Scientist: One residue of this site stands out: a lysine on a target helix, just after a run of alternating glutamates. The target is a DUF4168 domain-containing protein from Polaribacter, and the binder is a nanobody. These are the two sequences, each numbered sequentially along its own chain.
Target: MKKVVLLVFIVLISLSTYSQKRFETAAKTTVEKMQKVISISEAEAEAIYKVELNSNKKRAEVRKENAGNKTEIQALMKEINQDKFQEIRKIIGKKKFQEWSSFLKEERSKK
Starting binder: DVQLVESGGGLVQPGGSLRLSCAASESISSTDYMAWYRQGPGEQRELVAVIDGDGSAGYADSVKGRFTISRDNAKNMVYLLMSNLRPEDTAVYYCNRLPGGPWGQGTQVTVSS

Co-folded model of the target and the binder:
């Protein structure tokens, strides 16, 4: 019985760690893509990583807490994305943000 | 929003040092990043340094090895120790947090002989 409780606890810790690592990897991938498109400093990359990581976590929470409510999820996703882009613009400035935004718009048009 | 007040600027000779301070009106979350920006004459504001709640820091290439950002969460303070100052470091320096709030007045640093 104590071994089963310990195993469940270890599994729960492992699942939490796996989710955190996935969010971190996604944030790093976005920063790496951004570094290829625009010139950003070490400080800018770390700040953007923080913003991206927080946004990834927020989106996952919204989907979990609002499962089955597509309209509510859509509205909250829009708000999270707007907040994210506002923070990135503050970090890198207007000119670099316009360059990044143009790249993203062009990528979307390839579908 | 948290109010942030910058101080410690002044006139200094090239090669000199200054320590900037940033006082927060309220507790800063240990998970928030704190940052220093600067804006030189006729320039856009640029990020100079960032620090997370654990003390991990990042720097702009132009200041790396010369500037050190630090924070004291118990005192609601953020610092920027600037060493080996150069004329191109002349700017108004601002602190802010991530996620940020409105900009303060900043503190002027002038590096001139």
């Amino acid at each position: 019985m104590k071994k089963v409780v310990l195993l469940v606890f270890i599994v729960l810790i492992s699942l939490s760690t796996y989710s955190q690592k996935r969010f971190e990897t996604a944030a790093k991938t976005t920063v790496e893509k951004m570094q290829k498109v625009i010139s950003i400093s070490e400080a800018e990359a770390e700040a953007i990583y923080k913003v991206e990581l927080n946004s990834n976590k927020k989106r996952a929470e919204v989907r979990k807490e609002n499962a089955g409510n597509k309209t509510e999820i859509q509205a909250l996703m829009k708000e999270i994305n707007q907040d994210k882009f506002q923070e990135i613009r503050k970090i890198i400035g207007k000119k670099k943000f316009q360059e990044w935004s143009s790249f993203l718009k062009e990528e979307r048009s390839k579908k | 929003d948290v109010q942030l007040v910058e101080s410690g600027g002044g006139l200094v000779q090239p090669g000199g040092s200054l320590r900037l301070s940033c006082a927060a009106s309220e507790s800063i979350s240990s998970t928030d990043y704190m940052a220093w920006y600067r804006q030189g004459p006729g320039e856009q504001r640029e990020l100079v340094a960032v620090i997370d709640g654990d003390g991990s820091a990042g720097y702009a290439d132009s200041v790396k090895g010369r500037f050190t950002i630090s924070r004291d969460n118990a005192k609601n303070m953020v610092y920027l120790l600037m060493s080996n100052l150069r004329p191109e470091d002349t700017a108004v320096y601002y602190c802010n947090r991530l996620p940020g709030g409105p900009w303060g007045q900043g503190t002027q640093v002038t590096v001139s002989s």

Colleague: That lysine is K50, and the glutamates before it are E42, E44 and E46, with small A43 and A47 among them. A second helical stretch adds D83, E87, K90 and I91. In the starting model, the binder's T31 makes a backbone H-bond to K50, and its Y33 packs against E46 and K50. Its K64 forms a salt bridge with E42, while L98 in CDR3 sits on A47 and I91. Everything here, structures and binding changes alike, is predicted, not measured.

Scientist: Start with CDR2, and a mutant carrying D52N and G58L together. D52 has no steady contact with the target, and G58 only grazes E42 and A43. Would this mutant bind less well than the starting binder?

Colleague: No, it is predicted to bind better, so both substitutions enter the baseline. L58 now packs on target E42, A43 and E46, whereas N52 still has no steady contact. Elsewhere, Y33 gains an H-bond to E46 and Q44 one to the backbone of K94, while Y59 loses its backbone H-bonds to E42 and A43. Leucine offers a surface that glycine lacks, which probably helps, but the two changes came together and neither can take the credit alone.

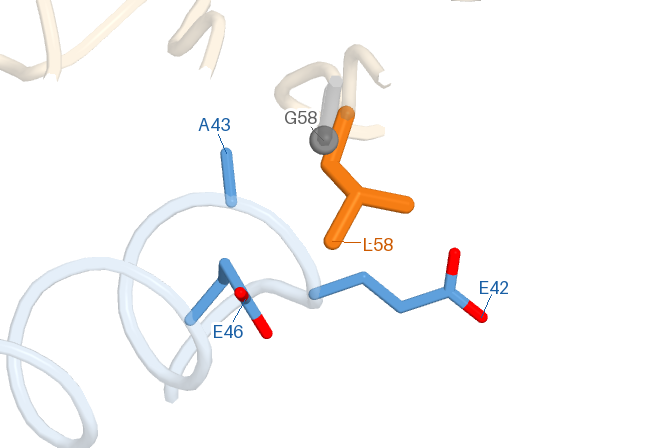
G58L beside target residues E42, A43 and E46, with the old side chain in gray, the new one in orange and the target in blue. Only one of the repeated predictions is pictured each time, with dashes for its possible hydrogen bonds; the text counts only contacts that most of the models share.

Scientist: Now CDR3. Suppose R97Y and L98F are introduced together. R97 has no steady contact, and L98 packs on A47 and I91. What happens to binding?

Colleague: It probably weakens, by a large margin in the prediction, and the baseline stays. The model finds no dependable way to dock this mutant, so there are no new contacts to read. Phenylalanine is bulkier than leucine and may not fit where L98 sits, but this pair doesn't show which substitution does the harm.

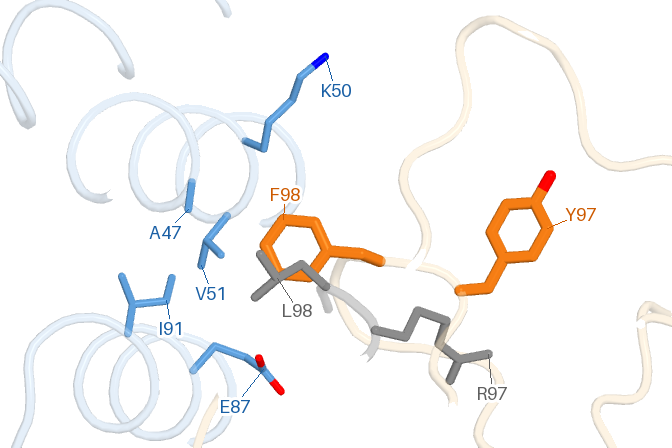
L98F and R97Y near target residues A47, K50, V51, E87 and I91.

Scientist: Back to CDR2, then. N52 still touches nothing steadily. Does N52F turn the baseline into a better or a worse binder?

Colleague: A much worse one, by prediction, so N52 remains. The docked arrangement is lost here too. The substitution swaps a small polar side chain for a large aromatic one, but N52 had no steady contact to lose, so the contacts don't explain the size of the drop.

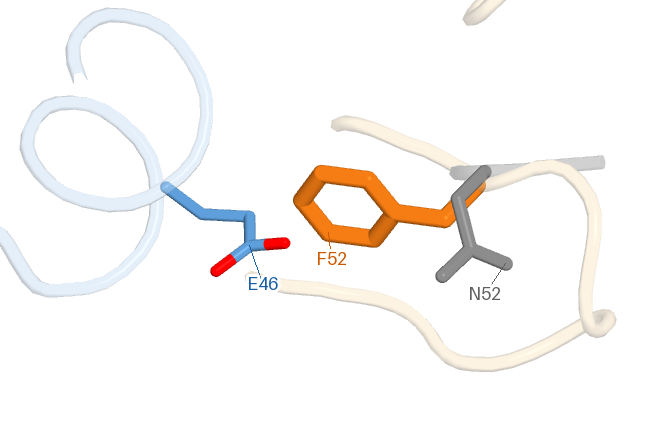
N52F laid onto the earlier design's pose, near target residue E46.

Scientist: In CDR1, Y33 has an H-bond to E46 and packs on E46 and K50. Would the Y33P mutant bind less well than the baseline?

Colleague: Yes, far less well according to the model, and Y33 is kept. No reliable interface is predicted with proline there. Proline lacks tyrosine's ring and hydroxyl, and it also stiffens the backbone; any of these could contribute.

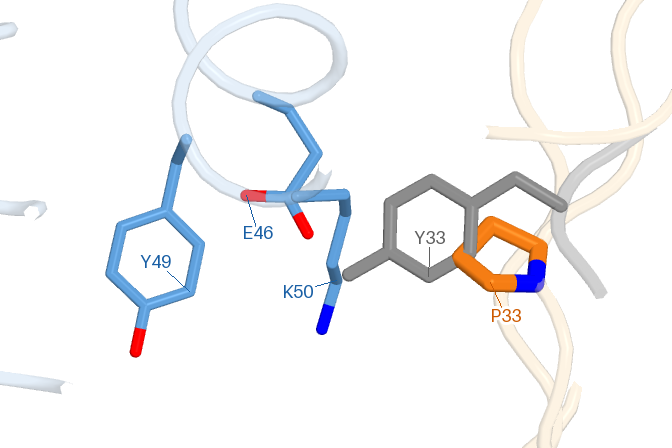
Y33P near target residues E46, Y49 and K50.

Scientist: Two CDR3 glycines next. The backbone of G100 H-bonds to E87, and that of G101 to K90. Suppose both G100R and G101S are made?

Colleague: Binding is expected to weaken greatly, and the baseline is unchanged. The prediction can't place the mutant on the target with any certainty. Both substitutions add a side chain where there was none, and arginine's is long, so crowding is a fair guess. The pair alone can't say which one matters.

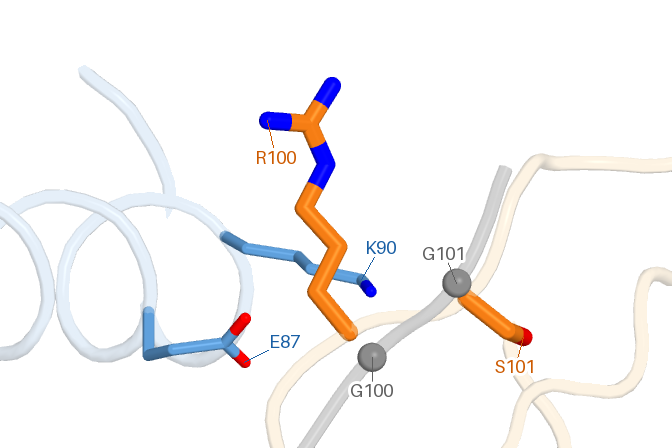
G100R and G101S laid onto the earlier design's pose, near target residues E87 and K90.

Scientist: N96, at the start of that loop, makes only slight contact with K90. Is the N96P mutant a better or a worse binder?

Colleague: Worse, and by a lot in the prediction, so N96 stays. The complex no longer resolves into a trustworthy pose. So slight a contact doesn't account for that. Proline's rigidity may disturb the loop, though that is only an inference.

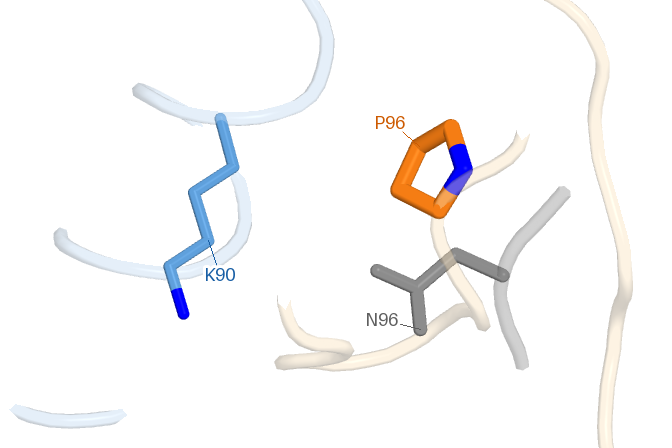
N96P near target residue K90.

Scientist: Then take G100R by itself, leaving G101 alone. G100 still has its backbone H-bond to E87. Does this mutant bind less well than the baseline?

Colleague: Yes, much less well, as modelled, and G100 remains. Again no stable docking emerges. So G100R is enough to cause a large predicted loss without G101S, whose own effect stays unknown. Arginine's positive charge might seem welcome near E87, so its bulk is the likelier problem.

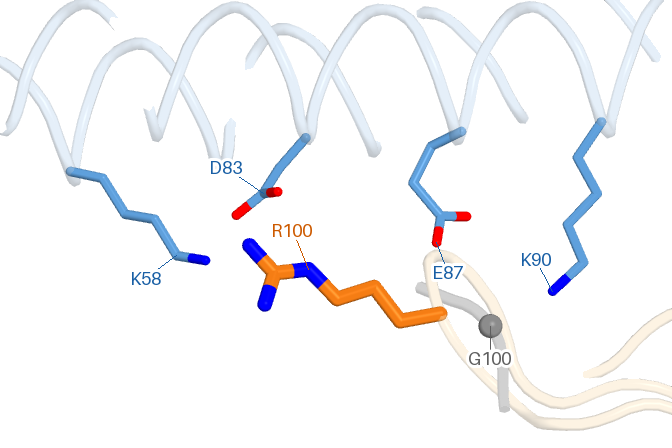
G100R laid onto the earlier design's pose, near target residues K58, D83, E87 and K90.

Scientist: Return to Y33, with its H-bond to E46 and its packing on E46 and K50. Suppose it becomes leucine, Y33L?

Colleague: Binding is predicted to improve, and Y33L joins the baseline. L33 packs on A47 and K50. The H-bond from Y33 to E46 goes, as does T31's backbone H-bond to K50, but N52 now H-bonds to both E46 and K50. A plausible reason is that leucine's greasy side chain suits A47, while N52 takes over the polar contact with E46.

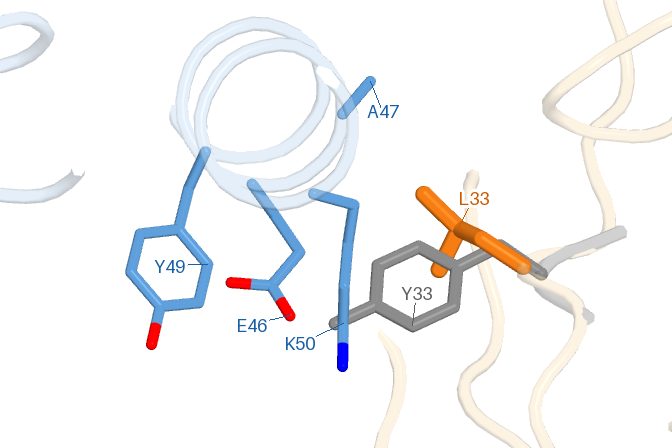
Y33L near target residues E46, A47, Y49 and K50.

Scientist: P99, in CDR3, only brushes E87. Does P99N make the new baseline better or worse?

Colleague: Much worse, in the model's estimate, so P99 is kept. The mutant has no binding mode the model can commit to. Asparagine is small and polar and may offer little to pack with, but P99 was doing so little that the contacts hardly explain the loss.

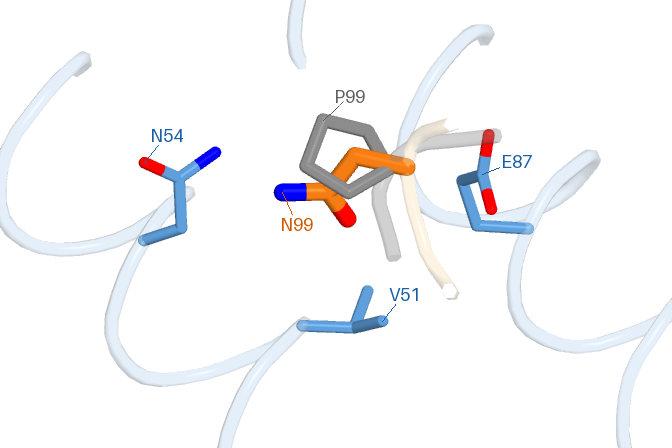
P99N laid onto the earlier design's pose, near target residues V51, N54 and E87.

Scientist: L33 now packs on A47 and K50. Would the L33K mutant bind less well than the baseline?

Colleague: Yes, far less well by prediction, and L33 stays. The predicted interface falls apart. Lysine brings a positive charge close to K50, which is also positive, and gives up leucine's hydrophobic contact. Repulsion probably contributes, even with E46 nearby.

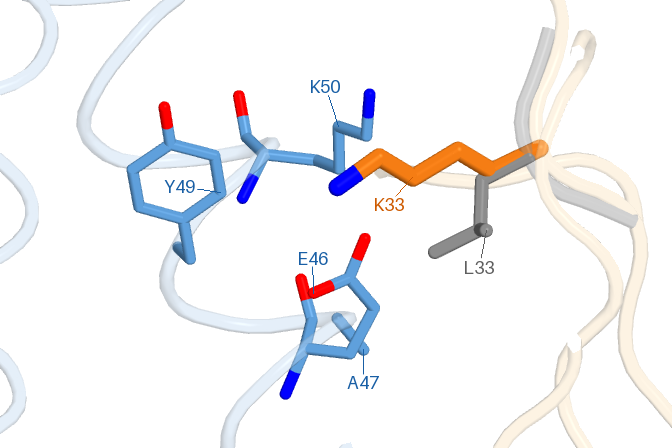
L33K laid onto the earlier design's pose, near target residues E46, A47, Y49 and K50.

Scientist: P99 again, still just grazing E87. Suppose P99Y is introduced?

Colleague: Binding is predicted to improve greatly, and P99Y is carried forward. Y99 packs on D83 and E87, and its backbone H-bonds to E87. Around it, N52 now packs on E46, R97 gains a backbone H-bond to K90, and L98 shifts from A47 to K50. L33 loses its packing on K50. The likely reason is tyrosine's large aromatic side chain, which gives this position a real surface to press against the second helical stretch.

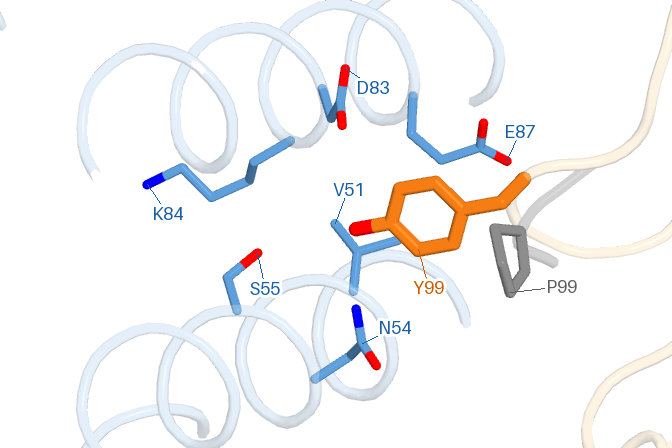
P99Y near target residues V51, N54, S55, D83, K84 and E87.

Scientist: In this baseline L98 packs on K50 and V51. Is the L98F mutant, without any change at R97, a better or a worse binder?

Colleague: A far worse one, as predicted, so L98 remains. No convincing complex forms in the model. Here L98F does the damage alone, though in a different baseline from the earlier pair. Both side chains are hydrophobic, so phenylalanine's size and shape are the likelier fault.

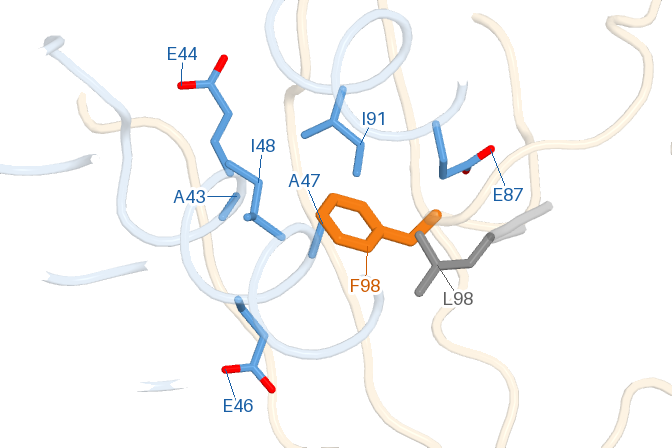
L98F laid onto the earlier design's pose, near target residues A43, E44, E46, A47, I48, E87 and I91.

Scientist: G100 has changed its surroundings too, and now has only a marginal contact with K90. Does G100R bind less well than this baseline?

Colleague: Yes, much less well in the prediction, and the glycine is retained. The model can't settle on a docked position. Arginine's bulk remains the simplest explanation, and its positive charge near K90 may add to the trouble.

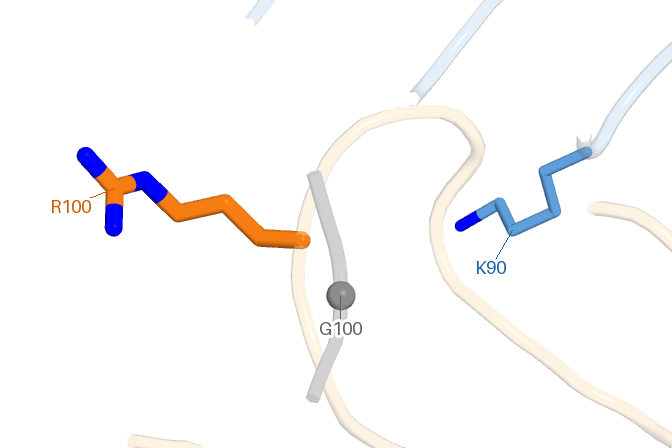
G100R laid onto the earlier design's pose, near target residue K90.

Scientist: In CDR2, L58 packs on E42, A43 and E46. Suppose it becomes asparagine, L58N?

Colleague: Probably little change: predicted binding is about the same, and the baseline keeps L58. N58 packs on the same three residues, and Y59 regains its backbone H-bond with A43. Asparagine is close to leucine in size, which may be why it can stand in.

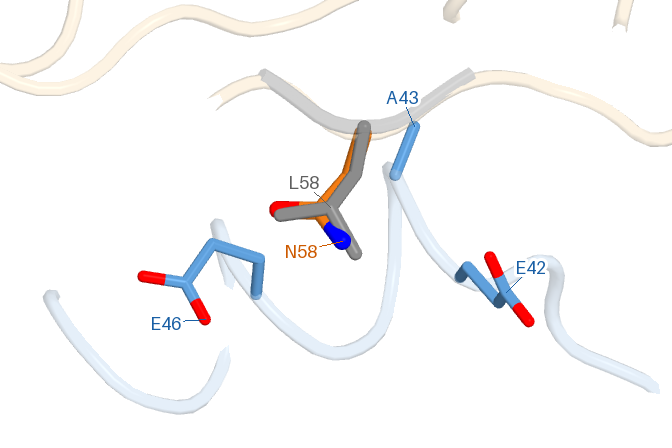
L58N near target residues E42, A43 and E46.

Scientist: And L98K, where L98 packs on K50 and V51: better or worse?

Colleague: Much worse, by prediction, so L98 stays. The docked pose is lost once more. Lysine puts a positive charge near K50 and replaces a hydrophobic contact with V51, so both effects likely count against it.

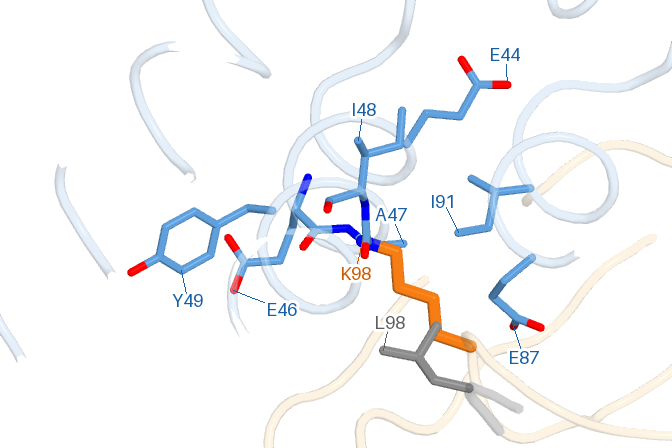
L98K laid onto the earlier design's pose, near target residues E44, E46, A47, I48, Y49, E87 and I91.

Scientist: Position 58 once more, with L58 on E42, A43 and E46. Would the L58R mutant bind less well than the baseline?

Colleague: Yes, far less well as computed, and L58 is kept. No firm pose is predicted. That is surprising, since arginine's positive charge should attract E42 and E46. The contacts don't explain it.

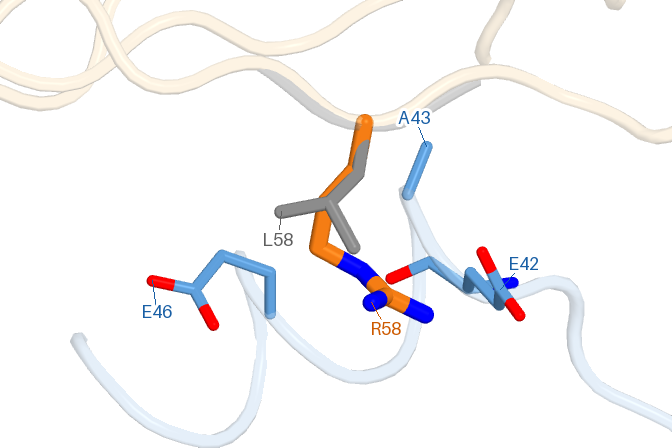
L58R laid onto the earlier design's pose, near target residues E42, A43 and E46.

Scientist: So which design is the best overall?

Colleague: The baseline set by P99Y, which carries Y33L, D52N, G58L and P99Y. It is predicted to bind far better than the starting binder.
Final binder: DVQLVESGGGLVQPGGSLRLSCAASESISSTDLMAWYRQGPGEQRELVAVINGDGSALYADSVKGRFTISRDNAKNMVYLLMSNLRPEDTAVYYCNRLYGGPWGQGTQVTVSS

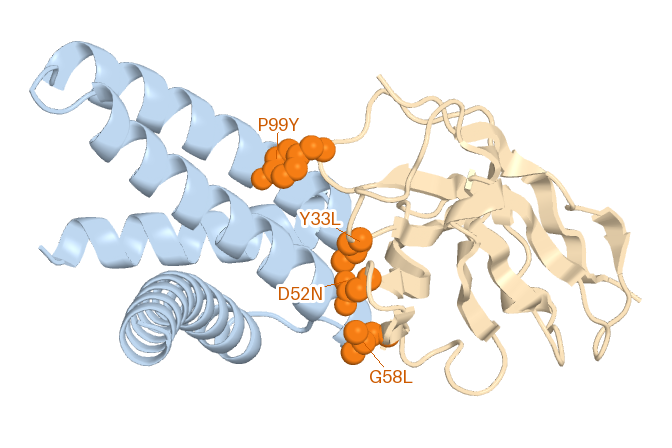
The whole final complex, with the target in pale blue, the binder in pale orange and the side chains that differ from the start as orange spheres.

Scientist: What does this target want from a binder?

Colleague: The predictions favor hydrophobic side chains set among well-placed polar ones. At 33, leucine does better than tyrosine against E46 and A47, while proline and lysine fail. At 98, leucine meets K50 and V51, and neither phenylalanine nor lysine replaces it. At 99, a large aromatic is the clearest gain: tyrosine covers D83 and E87, where asparagine fails.

Scientist: And the polar and smaller positions?

Colleague: At 52, asparagine H-bonds to E46 and K50 in the final model, and phenylalanine is strongly disfavored. D52N came in with G58L, so its own benefit is unproven. At 58, leucine and asparagine serve about equally, but arginine doesn't. Position 100 favors glycine over arginine, and 96 doesn't tolerate proline.

Scientist: What about the residues that never change?

Colleague: In the final model D32 pairs with K50 and K64 with E42, opposite charges in both cases. Q44 H-bonds to the backbone of K94, L47 and V50 cover A43, and W103 packs on K90. Keeping them seems prudent, though no substitution tests them. Above all, avoid assuming that a positive charge will pay off because the site is rich in glutamates: K50 and K90 are there too, and every lysine or arginine introduced here is predicted to cost a great deal.